# A nanobody against an Ideonella NTF2 family protein

The nanobody covered a surface built from β-strands, helices and loops on its target, a nuclear transport factor 2 (NTF2) family protein from an unclassified Ideonella. Aromatic and aliphatic side chains lay there among polar and charged groups.

Target sequence: MTAGLSLASLPRRFARPLLAACMACLPALAAAATTEEELRAVEDQRQEAIRIQDFATLGRIYAPEFVAVDGSGQVIDRSQLFQVFAKGGSAQKFSTDEIRVLDLGETAVFIGRLVARAPTGVITYSARFSHVFVRRDGHWLCVSGQSTTIPEP

Starting nanobody sequence: QVQLVESGGGSVQAGGSLRLSCAASGYTLSDYDVAWFRQAPGKGDERVAVIDPSSGTTNYADSVKGRFTISQDNAKNTVYLQMNSLKPEDTALYYCASIRDGGGFVPRTNWGQGTQVTVSS

Here is the predicted structure of the unmutated complex.
Amino acid sequence: MTAGLSLASLPRRFARPLLAACMACLPALAAAATTEEELRAVEDQRQEAIRIQDFATLGRIYAPEFVAVDGSGQVIDRSQLFQVFAKGGSAQKFSTDEIRVLDLGETAVFIGRLVARAPTGVITYSARFSHVFVRRDGHWLCVSGQSTTIPEP
Amino acid sequence: QVQLVESGGGSVQAGGSLRLSCAASGYTLSDYDVAWFRQAPGKGDERVAVIDPSSGTTNYADSVKGRFTISQDNAKNTVYLQMNSLKPEDTALYYCASIRDGGGFVPRTNWGQGTQVTVSS
Repeated sequence: MTAGLSLASLPRRFARPLLAACMACLPALAAAATTEEELRAVEDQRQEAIRIQDFATLGRIYAPEFVAVDGSGQVIDRSQLFQVFAKGGSAQKFSTDEIRVLDLGETAVFIGRLVARAPTGVITYSARFSHVFVRRDGHWLCVSGQSTTIPEP
Repeated sequence: QVQLVESGGGSVQAGGSLRLSCAASGYTLSDYDVAWFRQAPGKGDERVAVIDPSSGTTNYADSVKGRFTISQDNAKNTVYLQMNSLKPEDTALYYCASIRDGGGFVPRTNWGQGTQVTVSS
């Protein structure tokens, strides 16, 4: 007589929605991206923004005070770098691999190998580069960098 | 807007010659390094020749040294590959690329679709 009437019906309805919400939400929301994962995402955004000439996005990646040493040894600022991006050749994809990230907390160094490939797969150009990022208002901003062209073997 | 177009391919018997052309439109080719590549069936791609238009410096793959000559005609916005003493192993799709170091943070590369060279015994 004690267990049969009203309590068994109500717990089933509450248990189903509560269980599904807990399983779907908590593990995904609890996982924080590492600095390397964040900066890999920034690099992907940078490549796409260059390809489609999205300077609004590039302006959110590169700090106004950006200064770098280019592959010819010249010191360039953000405006000069954006002129280089604007004058790019074909809108082909390039990739970055051999990534290393030095996480210093509010500063990080991203090192990668920039690679351009012909449609046949051969590397036509590559360079080793660094970008220095600072965290500002919850976002990574590139403040400096340097690159060196990788000689052909 | 910008294009590279290869021409001059075809069939030739071993020991023969061909001259390939790489013509640019929509931009000035002499601002770029220009390289010729080839892709043979069942083999990886090979860079066969490159010219730096500012210095005139050229470099060649060992497999083509002494037989192939890269040159430029800036008035025609064109780079040439003169191929002499052709061998059956030179059979490949030949394509050119214009390459400029964009400061290392972006590549600046254009390429054509290629022209077929077939060398018969």

Residues are numbered sequentially along each chain, not by an antibody scheme. Most initial contacts came from the binder's third complementarity-determining region (CDR3), with others from its framework. All structures and binding outcomes here were computed, reflecting how a model scored the interface rather than any measurement. Each round altered the best design so far, called the parent, and was compared with it.

## The CDR3 loop

In round 1, Pro107Val scored above the starting design and was carried forward. Valine met the same target residues as proline: Phe94, Leu114, Ala116 and Tyr125. Its branched side chain or freer backbone may have suited this hydrophobic patch better, although the unchanged partners left the reason uncertain.

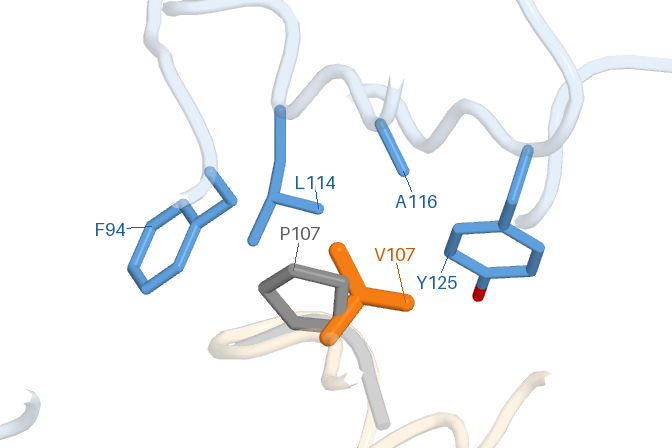
Pro107Val, with the old side chain gray, the new one orange and target Phe94, Leu114, Ala116 and Tyr125 blue. The close-ups each come from a single predicted structure, whose polar contacts are dashed; a bond that most other predictions lack is treated as absent in the text.

Round 2, Asp101Glu/Phe105Leu/Arg108Asn, brought a large predicted loss. In the parent, Asp101 hydrogen-bonded to target Tyr125, Phe105 lay among target residues including Leu81, Phe129 and His131, and Arg108 bonded to the target backbone at Val84 and Phe85. The variant could not be placed reliably, and no single substitution could be blamed.

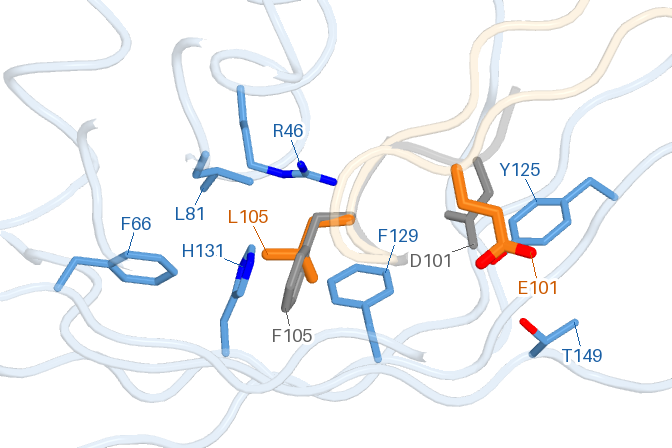
Phe105Leu and Asp101Glu near target Arg46, Leu81, Tyr125, Phe129 and His131.

Asp101Val, in round 3, scored far below the parent and left the binding geometry uncertain. A valine side chain cannot reproduce aspartate's hydrogen bond to target Tyr125, which suggested that this polar contact helped to position the loop.

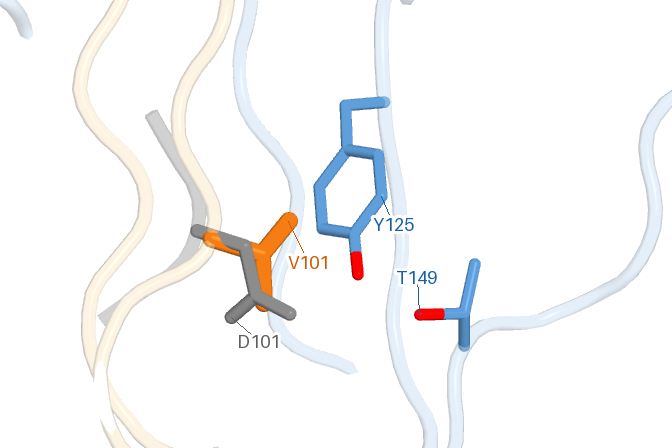
Asp101Val beside target Tyr125 and Thr149.

In round 4, Phe105Thr was predicted to impair binding severely, and no dependable complex emerged. Small, polar threonine probably could not fill the space that the phenyl ring had occupied between target Leu81, Phe129 and His131.

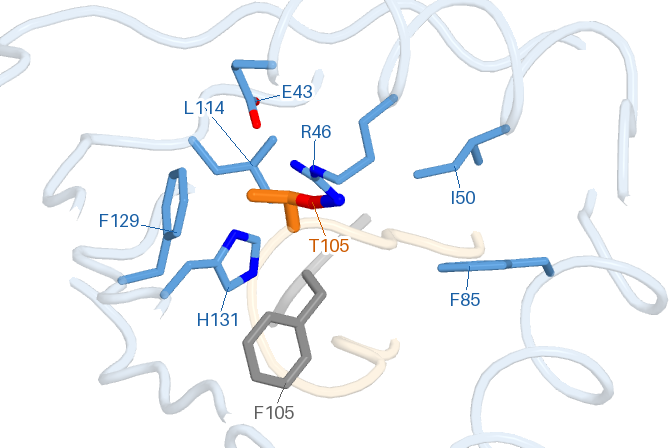
Phe105Thr among target Arg46, Ile50, Phe85, Phe129 and His131.

Round 5 introduced Arg100Ser/Gly103Gln/Gly104Tyr, which was far inferior by the score. The parent's Arg100 had sat near the like charge of target Lys87, Gly103 had made backbone hydrogen bonds to target Gly71 and Ser147, and Gly104 had grazed target Tyr125 and Phe129. Larger residues may have crowded the glycine turn, but the variant's placement was too doubtful to tell.

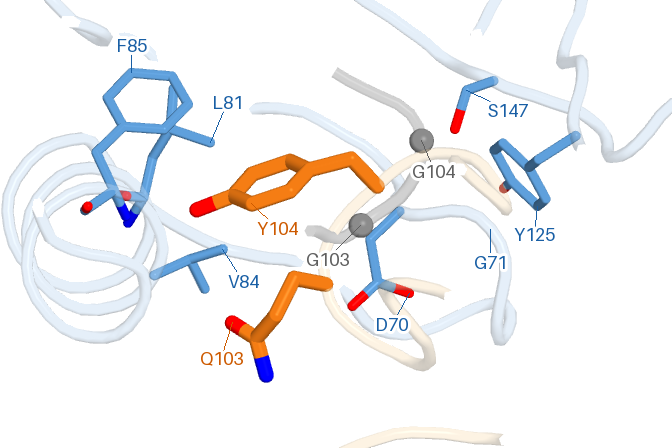
Gly104Tyr and Gly103Gln, laid onto the parent's pose, near target Gly71, Phe85, Tyr125 and Ser147.

Asp101Phe/Gly103Phe/Thr109Asp gave a large predicted loss in round 6, again without a trustworthy structure. It removed the carboxylate that bonded to target Tyr125, enlarged a glycine and put a charge where threonine had touched target Ala116. Any of these could have contributed.

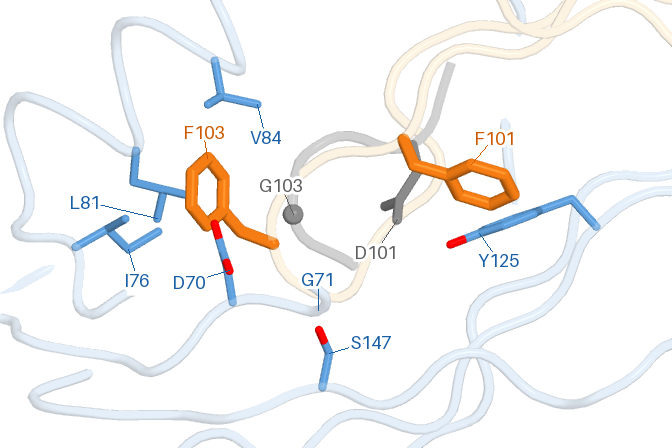
Gly103Phe and Asp101Phe, laid onto the parent's pose, near target Asp70, Gly71, Leu81 and Tyr125.

## CDR1 and the target strands

In round 7, Asp33Thr scored far above the parent and replaced it. Aspartate had made no consistent target contact, whereas threonine rested against target Tyr125. The binder shifted, its Arg100 forming a salt bridge with target Asp70 and its Asp101 a backbone hydrogen bond with target Gly71, while framework Tyr95 lost its bond to target Thr120. A neutral, methyl-bearing side chain plausibly suited the aromatic ring better than a carboxylate, though the gain may have reflected the whole rearrangement.

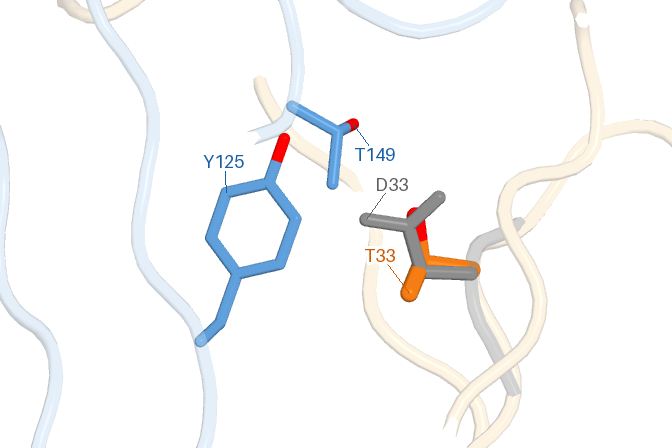
Asp33Thr beside target Tyr125 and Thr149, with the old binder laid onto the new pose.

## CDR2 and CDR3

Round 8, Asn59Arg/Gly103Phe/Arg108Asn, was predicted to be harmful. Binder residue 59 lost contact with target Pro151 and Glu152, and residue 108 kept only Gly88 of its target backbone partners. Phe103 reached target Ile76, Leu81 and Val84, but glycine's backbone bond to target His131 disappeared, as did the salt bridge to target Asp70 in the shifted pose. The new hydrophobic contacts apparently did not repay these losses.

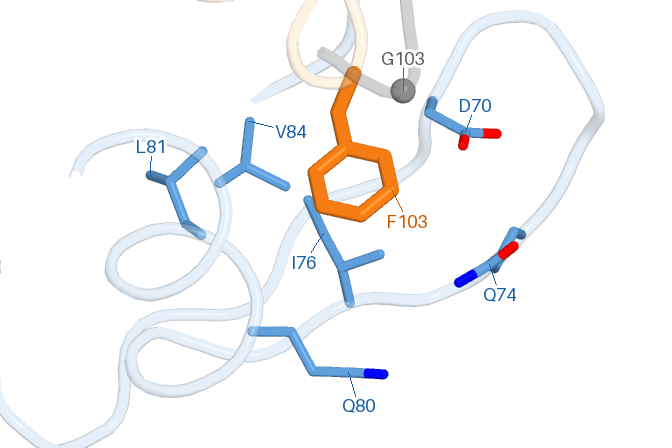
Gly103Phe near target Asp70, Ile76, Leu81 and Val84, with the old binder laid onto the new pose.

In round 9, Ser54Asn/Phe105Tyr/Arg108Lys scored far below the parent and yielded no reliable pose. Ser54 had only brushed target Gly71, Arg108 had bonded to the target backbone, and Phe105 had been surrounded by target residues including Tyr62, Phe66, Leu81 and Phe85. Burying a hydroxyl in that largely nonpolar pocket was a plausible cost, although it was not tested alone.

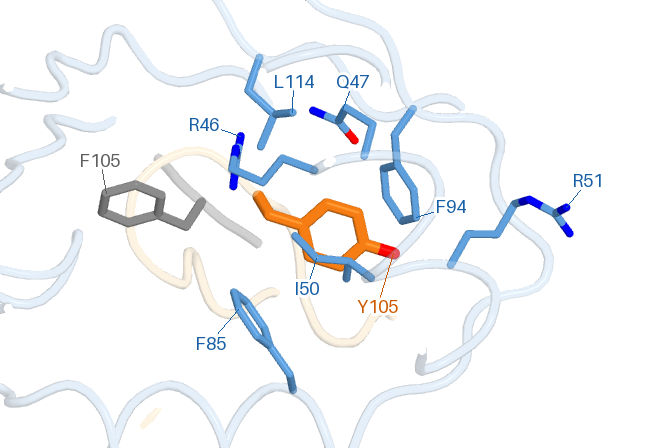
Phe105Tyr near target Arg46, Ile50, Phe85, Phe94 and Leu114.

Pro53Leu/Gly102Tyr/Val106Thr produced a predicted gain in round 10, and all three substitutions were kept. Binder residue 53 made no lasting contact before or after. Tyr102 lay against target Ile76 and Val84, where glycine had scarcely reached the surface, and residue 106 exchanged target Val84 for Phe94 while retaining Phe85. The tyrosine's added packing offered a likely explanation, but its share could not be separated.

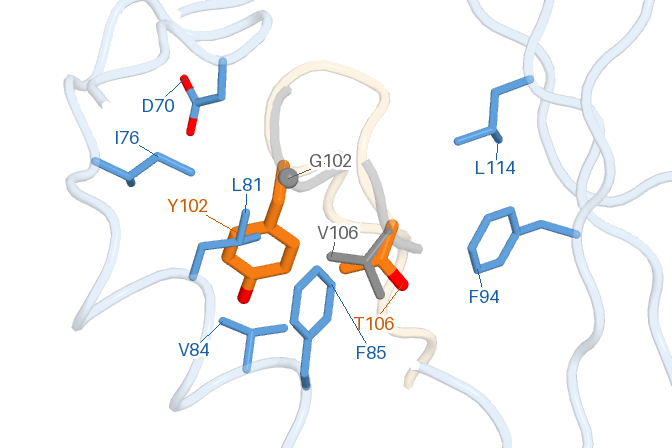
Val106Thr and Gly102Tyr near target Ile76, Val84, Phe85 and Phe94.

Round 11, Arg100Leu, scored about level with the parent and was not retained. Leucine touched target Gly71 and gave up the salt bridge to target Asp70. That ion pair therefore seemed dispensable, perhaps because the cost of desolvating two charges offset their attraction.

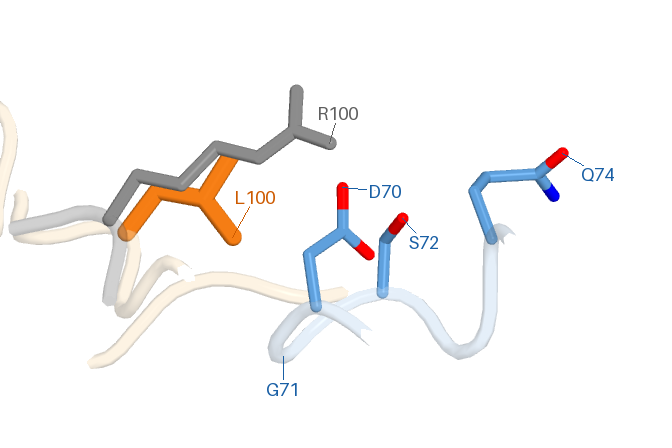
Arg100Leu beside target Asp70, Gly71, Ser72 and Gln74.

In round 12, Arg108Lys was predicted to be harmless, and the parent stood. Arginine had contacted target Val84 and Lys87 and bonded to the Gly88 backbone, whereas lysine merely skimmed Lys87. Those contacts apparently added little, which also made this substitution a less likely cause of the loss in round 9.

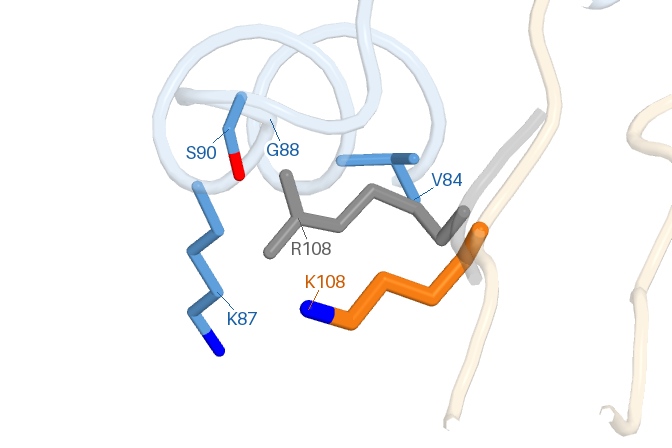
Arg108Lys beside target Val84, Lys87, Gly88 and Ser90.

Thr58Val left the score essentially unchanged in round 13 and was set aside. Threonine had made only glancing contact with target Pro151 and valine had no regular partner, as might be expected at the edge of an interface.

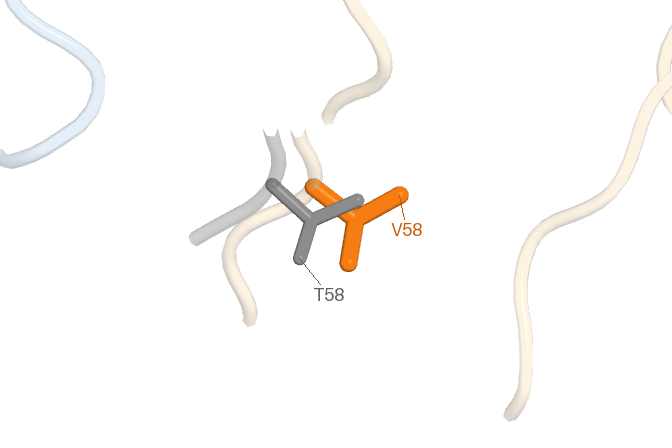
Thr58Val, with no target residue close enough to be drawn.

Round 14 combined Asp52Glu/Arg100Gly/Thr109Asn, for a large predicted loss. Binder residue 52 lost its light touch on target Thr149, and residue 100 its salt bridge. Asn109 bonded to target Thr124 and, through its backbone, to threonine's former partner Gln92. The binder moved, and its Thr33 left target Tyr125. Since leucine had been tolerated at 100, glycine's flexibility or the accompanying substitutions seemed likelier causes than the missing charge.

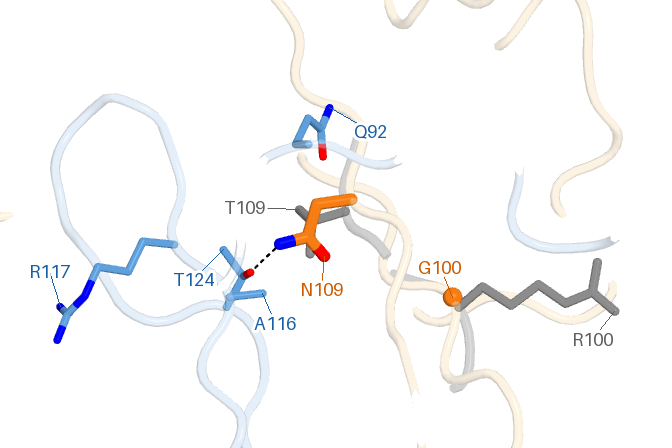
Thr109Asn and Arg100Gly, with target Gln92, Ala116 and Thr124 and the old binder laid onto the new pose.

In round 15, Asp52Gln/Gly103Val was superior by the score and became the parent. Gln52 hydrogen-bonded to target Thr149, which aspartate had hardly reached. Val103 kept the backbone bond to target His131 and added contacts with target Ala68, Val69, Asp70, Gly145 and Gln146. Position 103 thus did not require glycine, and compact valine may have fitted where longer side chains did not. Either substitution could have supplied the gain.

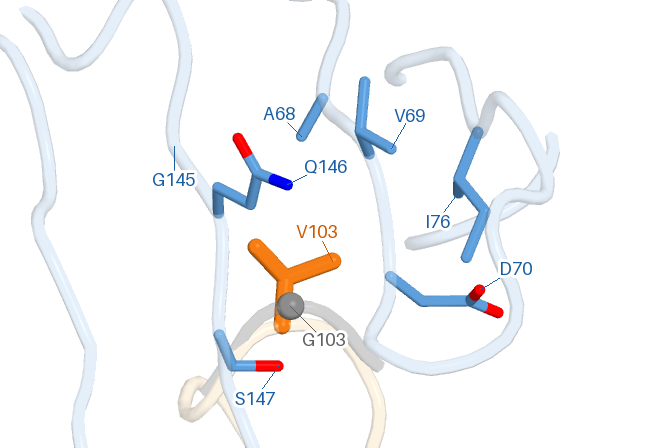
Gly103Val among target Ala68, Val69, Asp70, Gly145 and Gln146.

## The CDR1 rim

Asp31Asn, in round 16, made no appreciable difference to predicted binding and was not adopted. Asparagine preserved the contact with target Gln74 and added one with Ser72, suggesting that the negative charge mattered little here.

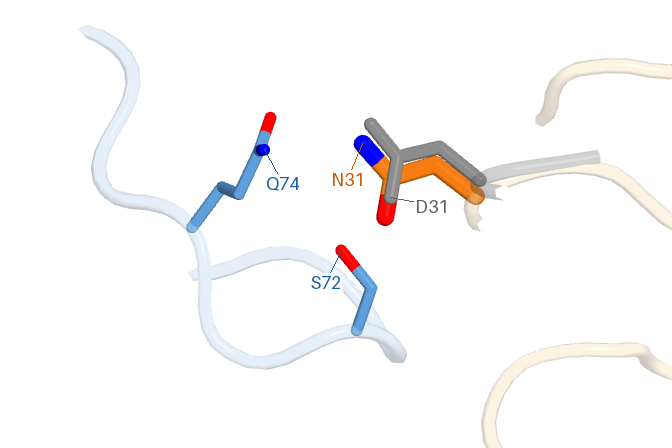
Asp31Asn beside target Ser72 and Gln74.

## CDR3 and the target's aromatic residues

In round 17, Arg100Thr/Phe105Lys/Val107Ile was predicted to impair binding greatly, and the complex could not be modelled with confidence. The parent's Arg100 had paired with target Asp70, and Val107 had met target Gln92, Leu114 and Tyr125. The likeliest cause was Phe105Lys, which substituted a charged chain for the ring nestled among target Tyr62, Phe66 and Phe85, though its effect was not isolated.

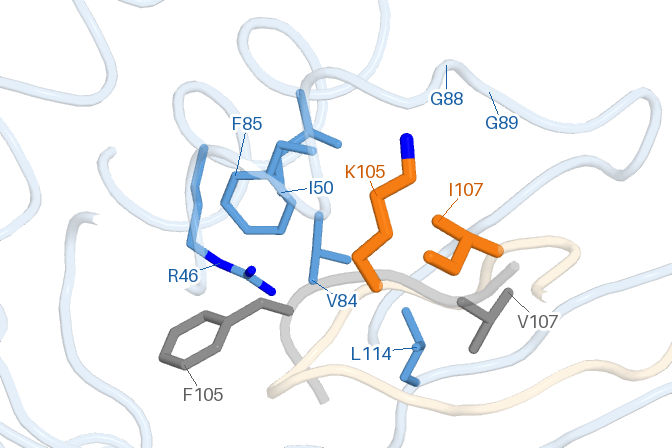
Phe105Lys and Val107Ile near target Arg46, Ile50, Phe85 and Leu114.

Thr106Tyr/Val107Ser scored below the parent in round 18. Tyr106 left target Phe85, kept Phe94, spread onto Leu114, Ala116 and Tyr125, and hydrogen-bonded to Gln92 and the Lys93 backbone. Ser107, however, lost all of valine's contacts, and binder Phe105 lost its backbone bond to target Arg46. The tyrosine seemed to take over valine's patch without making up for the disruption.

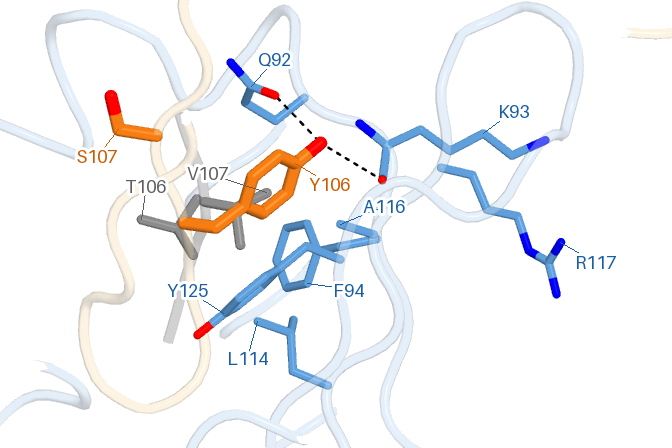
Thr106Tyr and Val107Ser near target Gln92, Phe94, Leu114 and Tyr125.

## The whole interface

The best design came from round 15 and scored far above the start, with a confidently predicted interface. It carried Asp33Thr/Asp52Gln/Pro53Leu/Gly102Tyr/Gly103Val/Val106Thr/Pro107Val.

Final nanobody sequence: QVQLVESGGGSVQAGGSLRLSCAASGYTLSDYTVAWFRQAPGKGDERVAVIQLSSGTTNYADSVKGRFTISQDNAKNTVYLQMNSLKPEDTALYYCASIRDYVGFTVRTNWGQGTQVTVSS

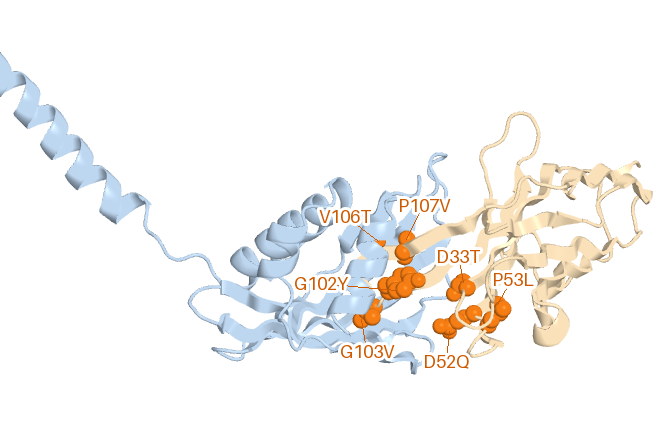
The final complex, with the target pale blue, the binder pale orange and side chains that differ from the start as orange spheres.

The predictions favored a binder anchored by phenylalanine at 105, in the pocket lined by target Tyr62, Phe66, Leu81, Phe85 and His131. Around target Tyr125, they favored neutral threonine at binder position 33, hydrogen-bonding aspartate at 101 and hydrophobic valine at 107. Single substitutions supported each of these choices. Polar Gln52, aromatic Tyr102, compact Val103 and small Thr106 extended or adjusted the binder's contacts, but were favored only in combinations.

Binder positions 31, 58, 100 and 108 each tolerated a replacement, even at the cost of a salt bridge or hydrogen bond. The predictions argued most directly against a small polar residue at 105 or valine at 101. With less certainty, they disfavored other replacements at those two sites, large side chains at 103 or 104, glycine at 100, and tyrosine at 106 paired with serine at 107.